# Editing a minibinder against the RUFY3 RUN domain

The target was the RUN domain of human RUFY3: DSDYAPLQQFFVVMEHCLKHGLKAKKTFLGQNKSFWGPLELVEKLVPEAAEITASVKDLPGLKTPVGRGRAWLRLALMQKKLSEYMKALINKKELLSEFYEPNALMMEEEGAIIAGLLVGLNVIDANFCMKGE

The starting binder was: SEERRRAREELRRLIRERAAEVQREDARLLERSRRGERISEREIADALQAIVNVLILIFYVYVVLMEGPSNIAEFISFFREVEEEAEQ

Folding the sequences together gives this model.
């Protein structure tokens, strides 16, 4: 209902896209799926992402993988790096396949399409992001 | 089947076409910003909405149409969540 509503809608939709087709990590103790896993690996592909990843890990209020993933996306967007980081991740299918089923959205052509669309987010400035929080 | 394959290809073409349209509009907006023009908050919001709409299209095609109609409940839950964020 406001000029900032589409920003919040973006984060919801992006989270669902990243969650689609994640492998269930079924261990004797069980584990829940999380989109934080792939995002945490971006620093291995683009070393400058380590700053965001470390920041998210050091935040005392972020106790869950989902919370960390959400913060990571917001920080990457604010730095105008989200598209670059997603492109790097999508281009490394062997790493991606450790987290995603072969039919996952991020494993398909549409993953690359999404990464390309994210370039448009670079028009967003930090003031807009802060007001939309 | 051949019919399902063709439908899948057509849906992917639709996605590519819609994404390309948004990318062209966003590229023009980014170029204006690069030249030093101020981009209004409304223009930013409209660009974001266009991106969101394509992402919703992609998700709908994948979850509902390609994986099967049994996933309609998952899409309704997803869409409801998106609507709730817009109202807050």
């Amino acid at each position: 209902d406001s000029d900032y509503a589409p920003l919040q809608q973006f984060f919801v939709v992006m989270e669902h896209c990243l969650k689609h087709g994640l492998k269930a990590k079924k261990t004797f103790l069980g584990q829940n799926k999380s989109f934080w896993g792939p995002l945490e690996l971006v620093e291995k592909l683009v070393p400058e992402a380590a700053e965001i990843t470390a920041s998210v890990k050091d935040l005392p209020g972020l106790k869950t993988p989902v919370g960390r993933g959400r913060a990571w996306l917001r920080l990457a967007l604010m730095q105008k790096k989200l598209s670059e980081y997603m492109k790097a991740l999508i281009n490394k299918k062997e790493l991606l396949s450790e987290f995603y089923e072969p039919n996952a959205l991020m494993m398909e052509e549409e993953g690359a399409i999404i990464a390309g669309l994210l370039v448009g987010l670079n028009v967003i400035d930090a003031n807009f992001c802060m007001k939309g929080e | 089947s051949e019919e399902r394959r063709r439908a899948r290809e057509e849906l992917r073409r639709l996605i590519r076409e819609r994404a390309a349209e948004v990318q062209r509009e966003d590229a023009r907006l980014l170029e204006r910003s690069r030249r030093g023009e101020r981009i209004s908050e409304r223009e930013i919001a409209d660009a974001l909405q266009a991106i969101v709409n394509v992402l919703i299209l992609i998700f709908y095609v994948y979850v509902v149409l390609m994986e099967g109609p049994s996933n309609i409940a998952e899409f309704i839950s997803f869409f409801r969540e998106v609507e709730e964020e817009a109202e807050q």

All structures and outcomes described here were computed, and none was measured.

## I39Y, Y62N and F78L

The first candidate combined I39Y, Y62N and F78L, and predicted binding was reduced. In binder helix 2, Y62 had lain against target H20, L105, E108 and E110, whereas asparagine reached only L105 and E110. In helix 3, L78 kept target H16 but lost V13. Loop residue 39 still met target V123. Removing either aromatic ring could have caused the decline. The starting binder remained the working design.

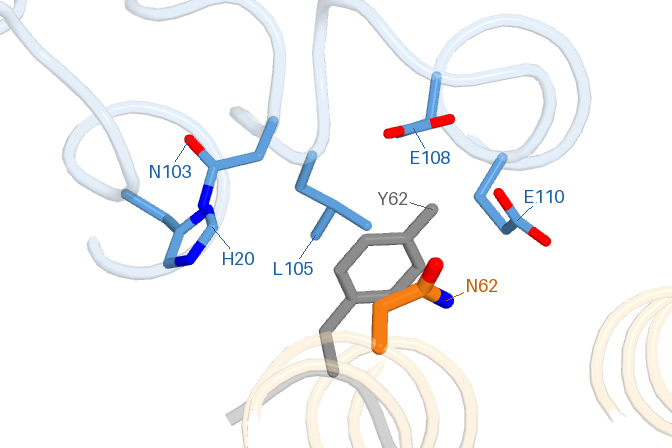
Y62N beside target H20, L105, E108 and E110, with the old side chain gray, the new one orange and target residues blue. Each close-up shows one of several predicted models, with close polar atoms joined by dashes; the text follows the consensus of the predictions, so the two can differ.

## Q23M, Q49A and F79L

With Q23M, Q49A and F79L, predicted binding was essentially unchanged. In helix 1, M23 traded a hydrogen bond to the target G116 backbone for broader packing across I113, G116 and L117. A49, in helix 2, lost a hydrogen bond to target Q9, and position 79 made no lasting target contact in either form. The edits were not kept.

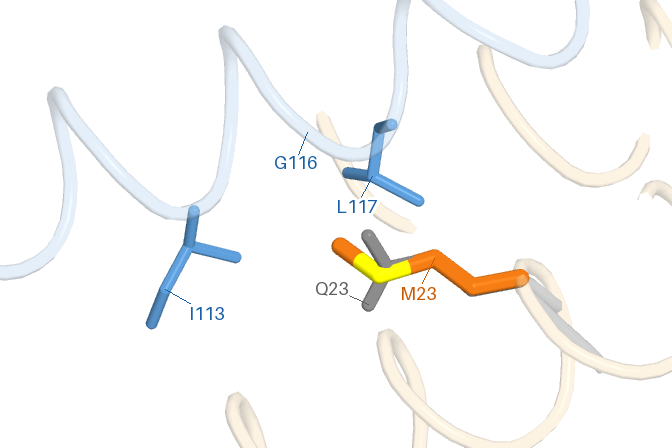
Q23M with target I113, G116 and L117.

## R8K, R42N and E67N

R8K, R42N and E67N left predicted affinity about the same. Both arginines had only grazed the target, so they probably had little to lose. In helix 2, N67 preserved the hydrogen bond to target H20 and added one to N103, without evident net benefit. The working design stood.

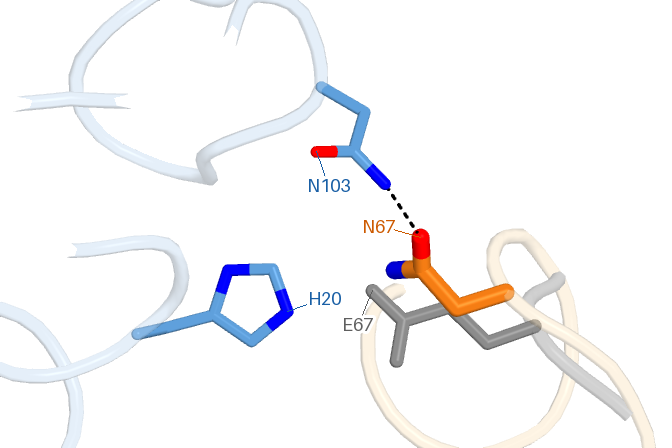
E67N with target H20 and N103.

## Q23M, Q49N and V61L

The candidate carrying Q23M, Q49N and V61L was more likely to bind, by the model. In helix 2, the longer L61 reached target E110, where valine had made no steady contact. M23 rested against target G116 and L117, while N49 lost the hydrogen bond to target Q9. Since Q23M had already appeared in a neutral candidate, leucine's reach was a plausible cause, though it was not isolated. All three edits entered the working design.

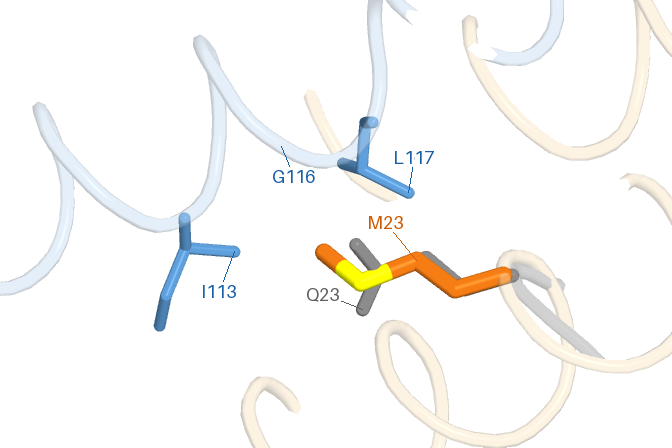
Q23M beside target I113, G116 and L117.

## R12K, D26H and I58N

After R12K, D26H and I58N, predicted affinity was far lower. In helix 1, K12 lost arginine's salt bridges to target E108 and E110, while H26 stayed against target G120. In helix 2, N58 hydrogen-bonded to the target E110 backbone but lost I114. A polar amide probably suited this partly hydrophobic site poorly, and the missing charge pairs may have added to the cost. The candidate was dropped.

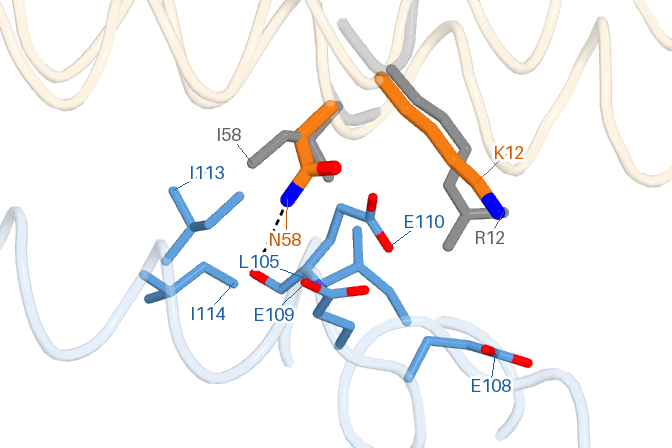
I58N and R12K with target L105, E108, E110 and I114.

## R16N, I51V and Y62N

R16N, I51V and Y62N reduced predicted binding and were discarded. In helix 1, N16 gave up a salt bridge to target E109. In helix 2, V51 lost target L117, and N62 retained only target L105, forfeiting tyrosine's wider packing and its hydrogen bond to E110. Every edit removed something, although Y62N was shared with an earlier decline.

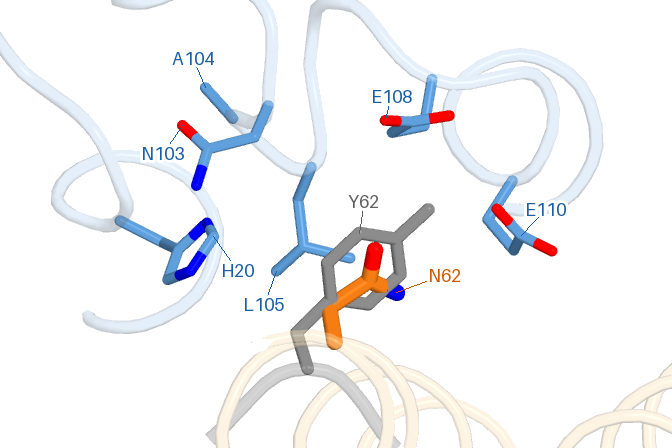
Y62N with target H20, L105, E108 and E110.

## E41R, F59Y and Y62N

Combining E41R, F59Y and Y62N, all in helix 2, made little difference to predicted binding. N62 again held only target L105. However, R41 formed a salt bridge with target D3 and hydrogen bonds to Y4 and the M130 backbone, and Y59 added target C17. These gains may have offset the loss at position 62, so a neutral result need not mean three neutral edits. None was retained.

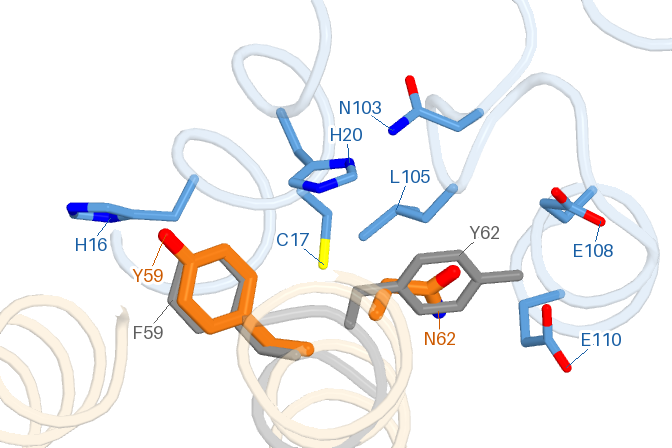
Y62N and F59Y with target H16, C17, H20, L105 and E110.

## D26N, L48Q and I58R

D26N, L48Q and I58R made the candidate far less likely to bind, by the model. N26 only brushed target G120, and Q48, in helix 2, lost target I124 while leaving a polar group beside P6 and L7. R58 gained a salt bridge to target E110 but brought a charged side chain against L105 and I114. Burying polar groups costs them their bonds to water, a likely problem at positions 48 and 58. The working design was left as it was.

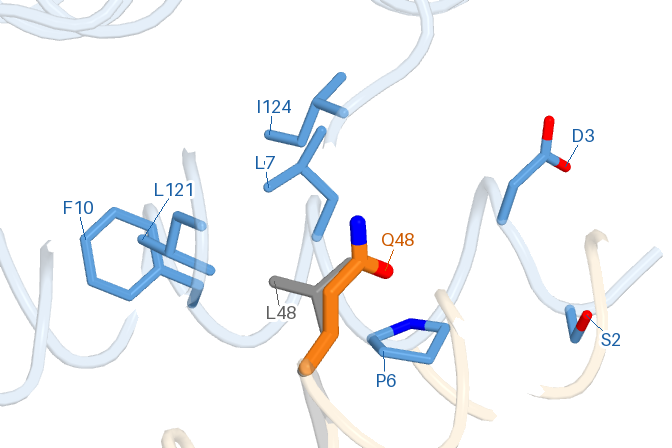
L48Q among target P6, L7, F10, L121 and I124.

## R16K, L61A and A86Q

Predicted affinity was lower with R16K, L61A and A86Q. K16 preserved the salt bridge to target E109, and Q86, in helix 3, still touched target Q9. The short A61 no longer reached target E110, which supported the inference that leucine was useful there. The edits were set aside.

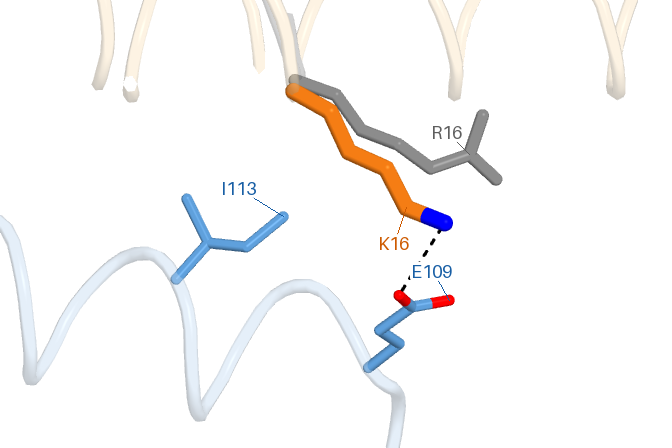
R16K with target E109 and I113.

## R16V, E81V and E85Q

R16V, E81V and E85Q left predicted binding roughly level and were not adopted. V16 lost the salt bridge to target E109. In helix 3, V81 lost a hydrogen bond to target H16, while Q85 kept its neighbors. Neither polar bond appeared essential, although new contacts from binder R38 and I39 to target N127 may have compensated.

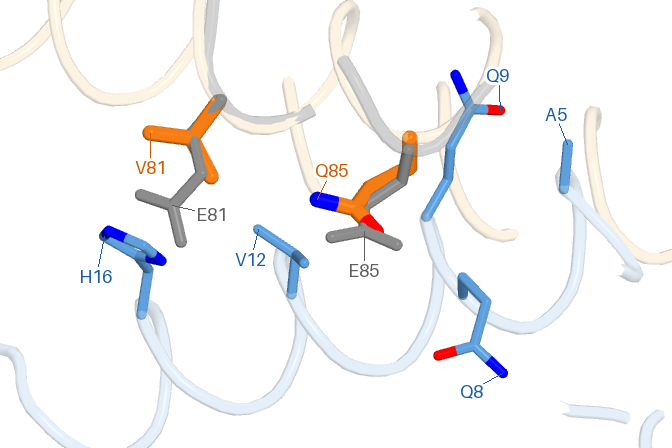
E85Q and E81V with target Q8, Q9, V12 and H16.

## V52E, F59N and E83T

With V52E, F59N and E83T, predicted binding was slightly reduced. In helix 2, E52 gained a hydrogen bond to the target F10 backbone but placed an acidic group by that hydrophobic residue. N59 only skimmed target H16, against which phenylalanine had rested. Either change might explain the small cost, since position 83 had hardly engaged the target. The candidate was not kept.

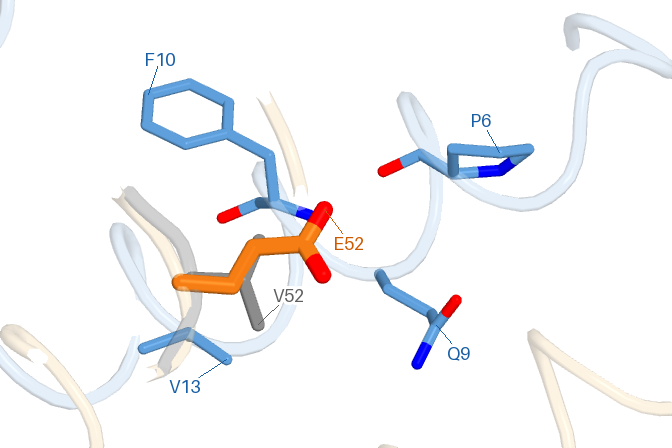
V52E with target P6, Q9, F10 and V13.

## L29Y, I51L and V82Y

The candidate with L29Y, I51L and V82Y, one edit in each helix, had lower predicted affinity. Y29 remained at the edge of target V123, and L51 kept target F10, L117 and L121. Y82 still met target Q9 and V13, though its backbone hydrogen bond to Q9 disappeared. These small differences did not clearly explain the outcome. The working design stayed in place.

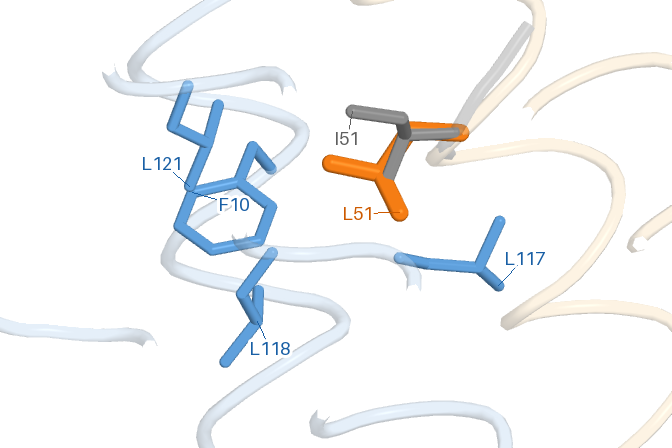
I51L with target F10, L117, L118 and L121.

## D26Q, N49Y and I51V

D26Q, N49Y and I51V produced no clear change in predicted binding. Q26 hydrogen-bonded to the target backbone at L117 and G120, Y49 leaned on target P6, and V51 lost target L121. Valine thus seemed tolerable at position 51, at least alongside these gains. None of the edits was carried forward.

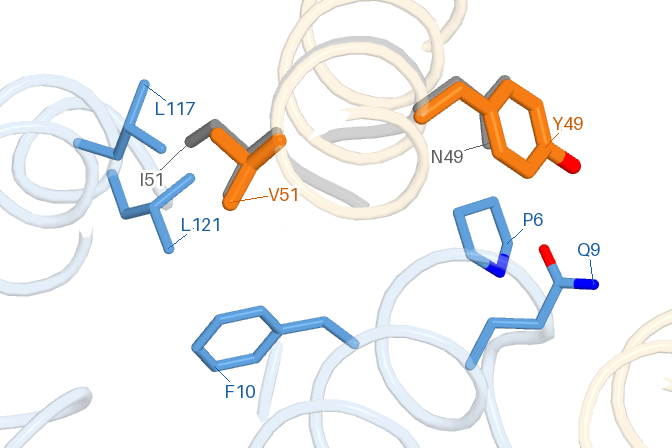
I51V and N49Y with target P6, Q9, F10, L117 and L121.

## D26N, S33K and E41D

D26N, S33K and E41D slightly improved predicted binding. D41 kept target F128 and added a hydrogen bond to Y4 and a salt bridge to K131. In helix 1, K33 lay against target V123 and hydrogen-bonded to its backbone, despite the nearby positive charge of target K80. N26 only grazed target G120, and its presence here suggested that L48Q or I58R had driven the earlier large decline. This candidate became the working design.

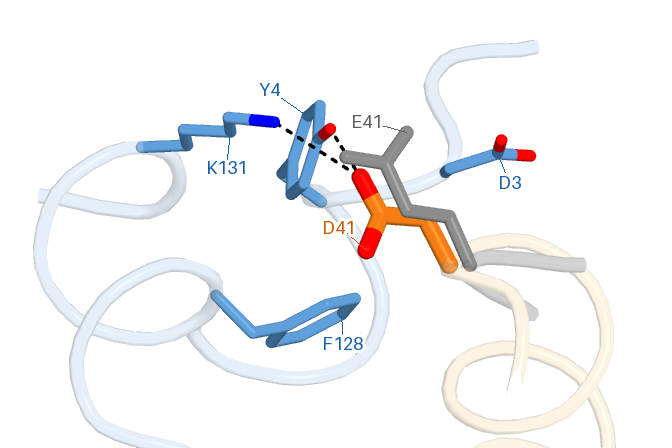
E41D with target D3, Y4, F128 and K131.

## L48V, F59Y and E85A

With L48V, F59Y and E85A, predicted affinity was slightly higher. V48 kept target P6 and I124, lost L7 and F128, and gained L121. Unlike glutamine, it left this position nonpolar. Y59 stayed against target H16, A85 lost target V12, and binder R42 gained a salt bridge to target D3. The contacts singled out no edit as the cause, and all three were kept.

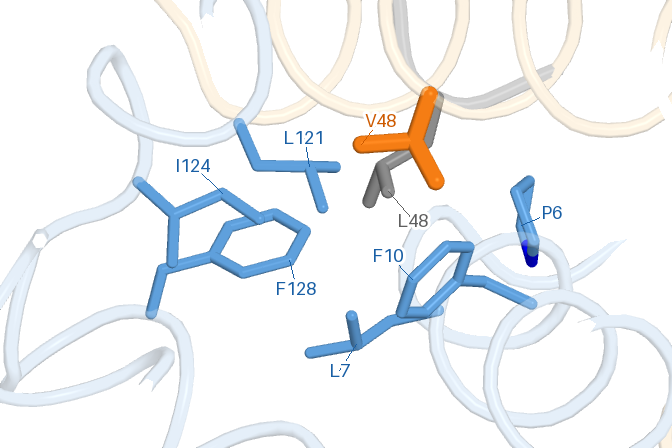
L48V among target P6, L7, L121, I124 and F128.

## The resulting design

The best design carried Q23M, D26N, S33K, E41D, L48V, Q49N, F59Y, V61L and E85A. By the model, it had a confidently placed interface and was far more likely to bind than the starting binder.

Its sequence was: SEERRRAREELRRLIRERAAEVMRENARLLERKRRGERISDREIADAVNAIVNVLILIYYLYVVLMEGPSNIAEFISFFREVEEAAEQ

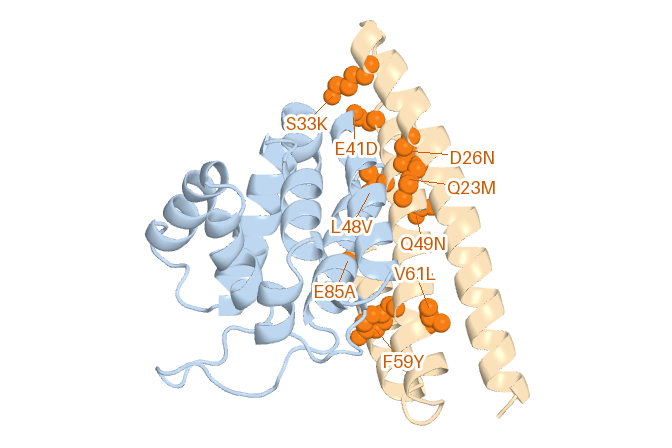
The final complex, with the target pale blue, the binder pale orange and side chains that differ from the start as orange spheres.

## What this target wants from a binder

Because edits came in groups, preferences at single positions remained inferences. The predictions favored a hydrophobic face on binder helix 2, with aliphatic side chains at 48, 51, 52, 55 and 58 covering target P6, F10, L105, I114, L117, L121 and I124. They also favored leucine at 61 and tyrosine at 62 around target E110, and an aromatic ring at 59 against target H16.

Around this core, the favored design placed R12 by target E110, M23 on target L117, K33 by the target V123 backbone, D41 by target Y4 and K131, and F78 on target V13 and H16. The predictions weighed against shortening binder residues 61 or 62, and most heavily against candidates with polar or charged side chains at 58 or 48, even when the new residue at 58 made a hydrogen bond or salt bridge.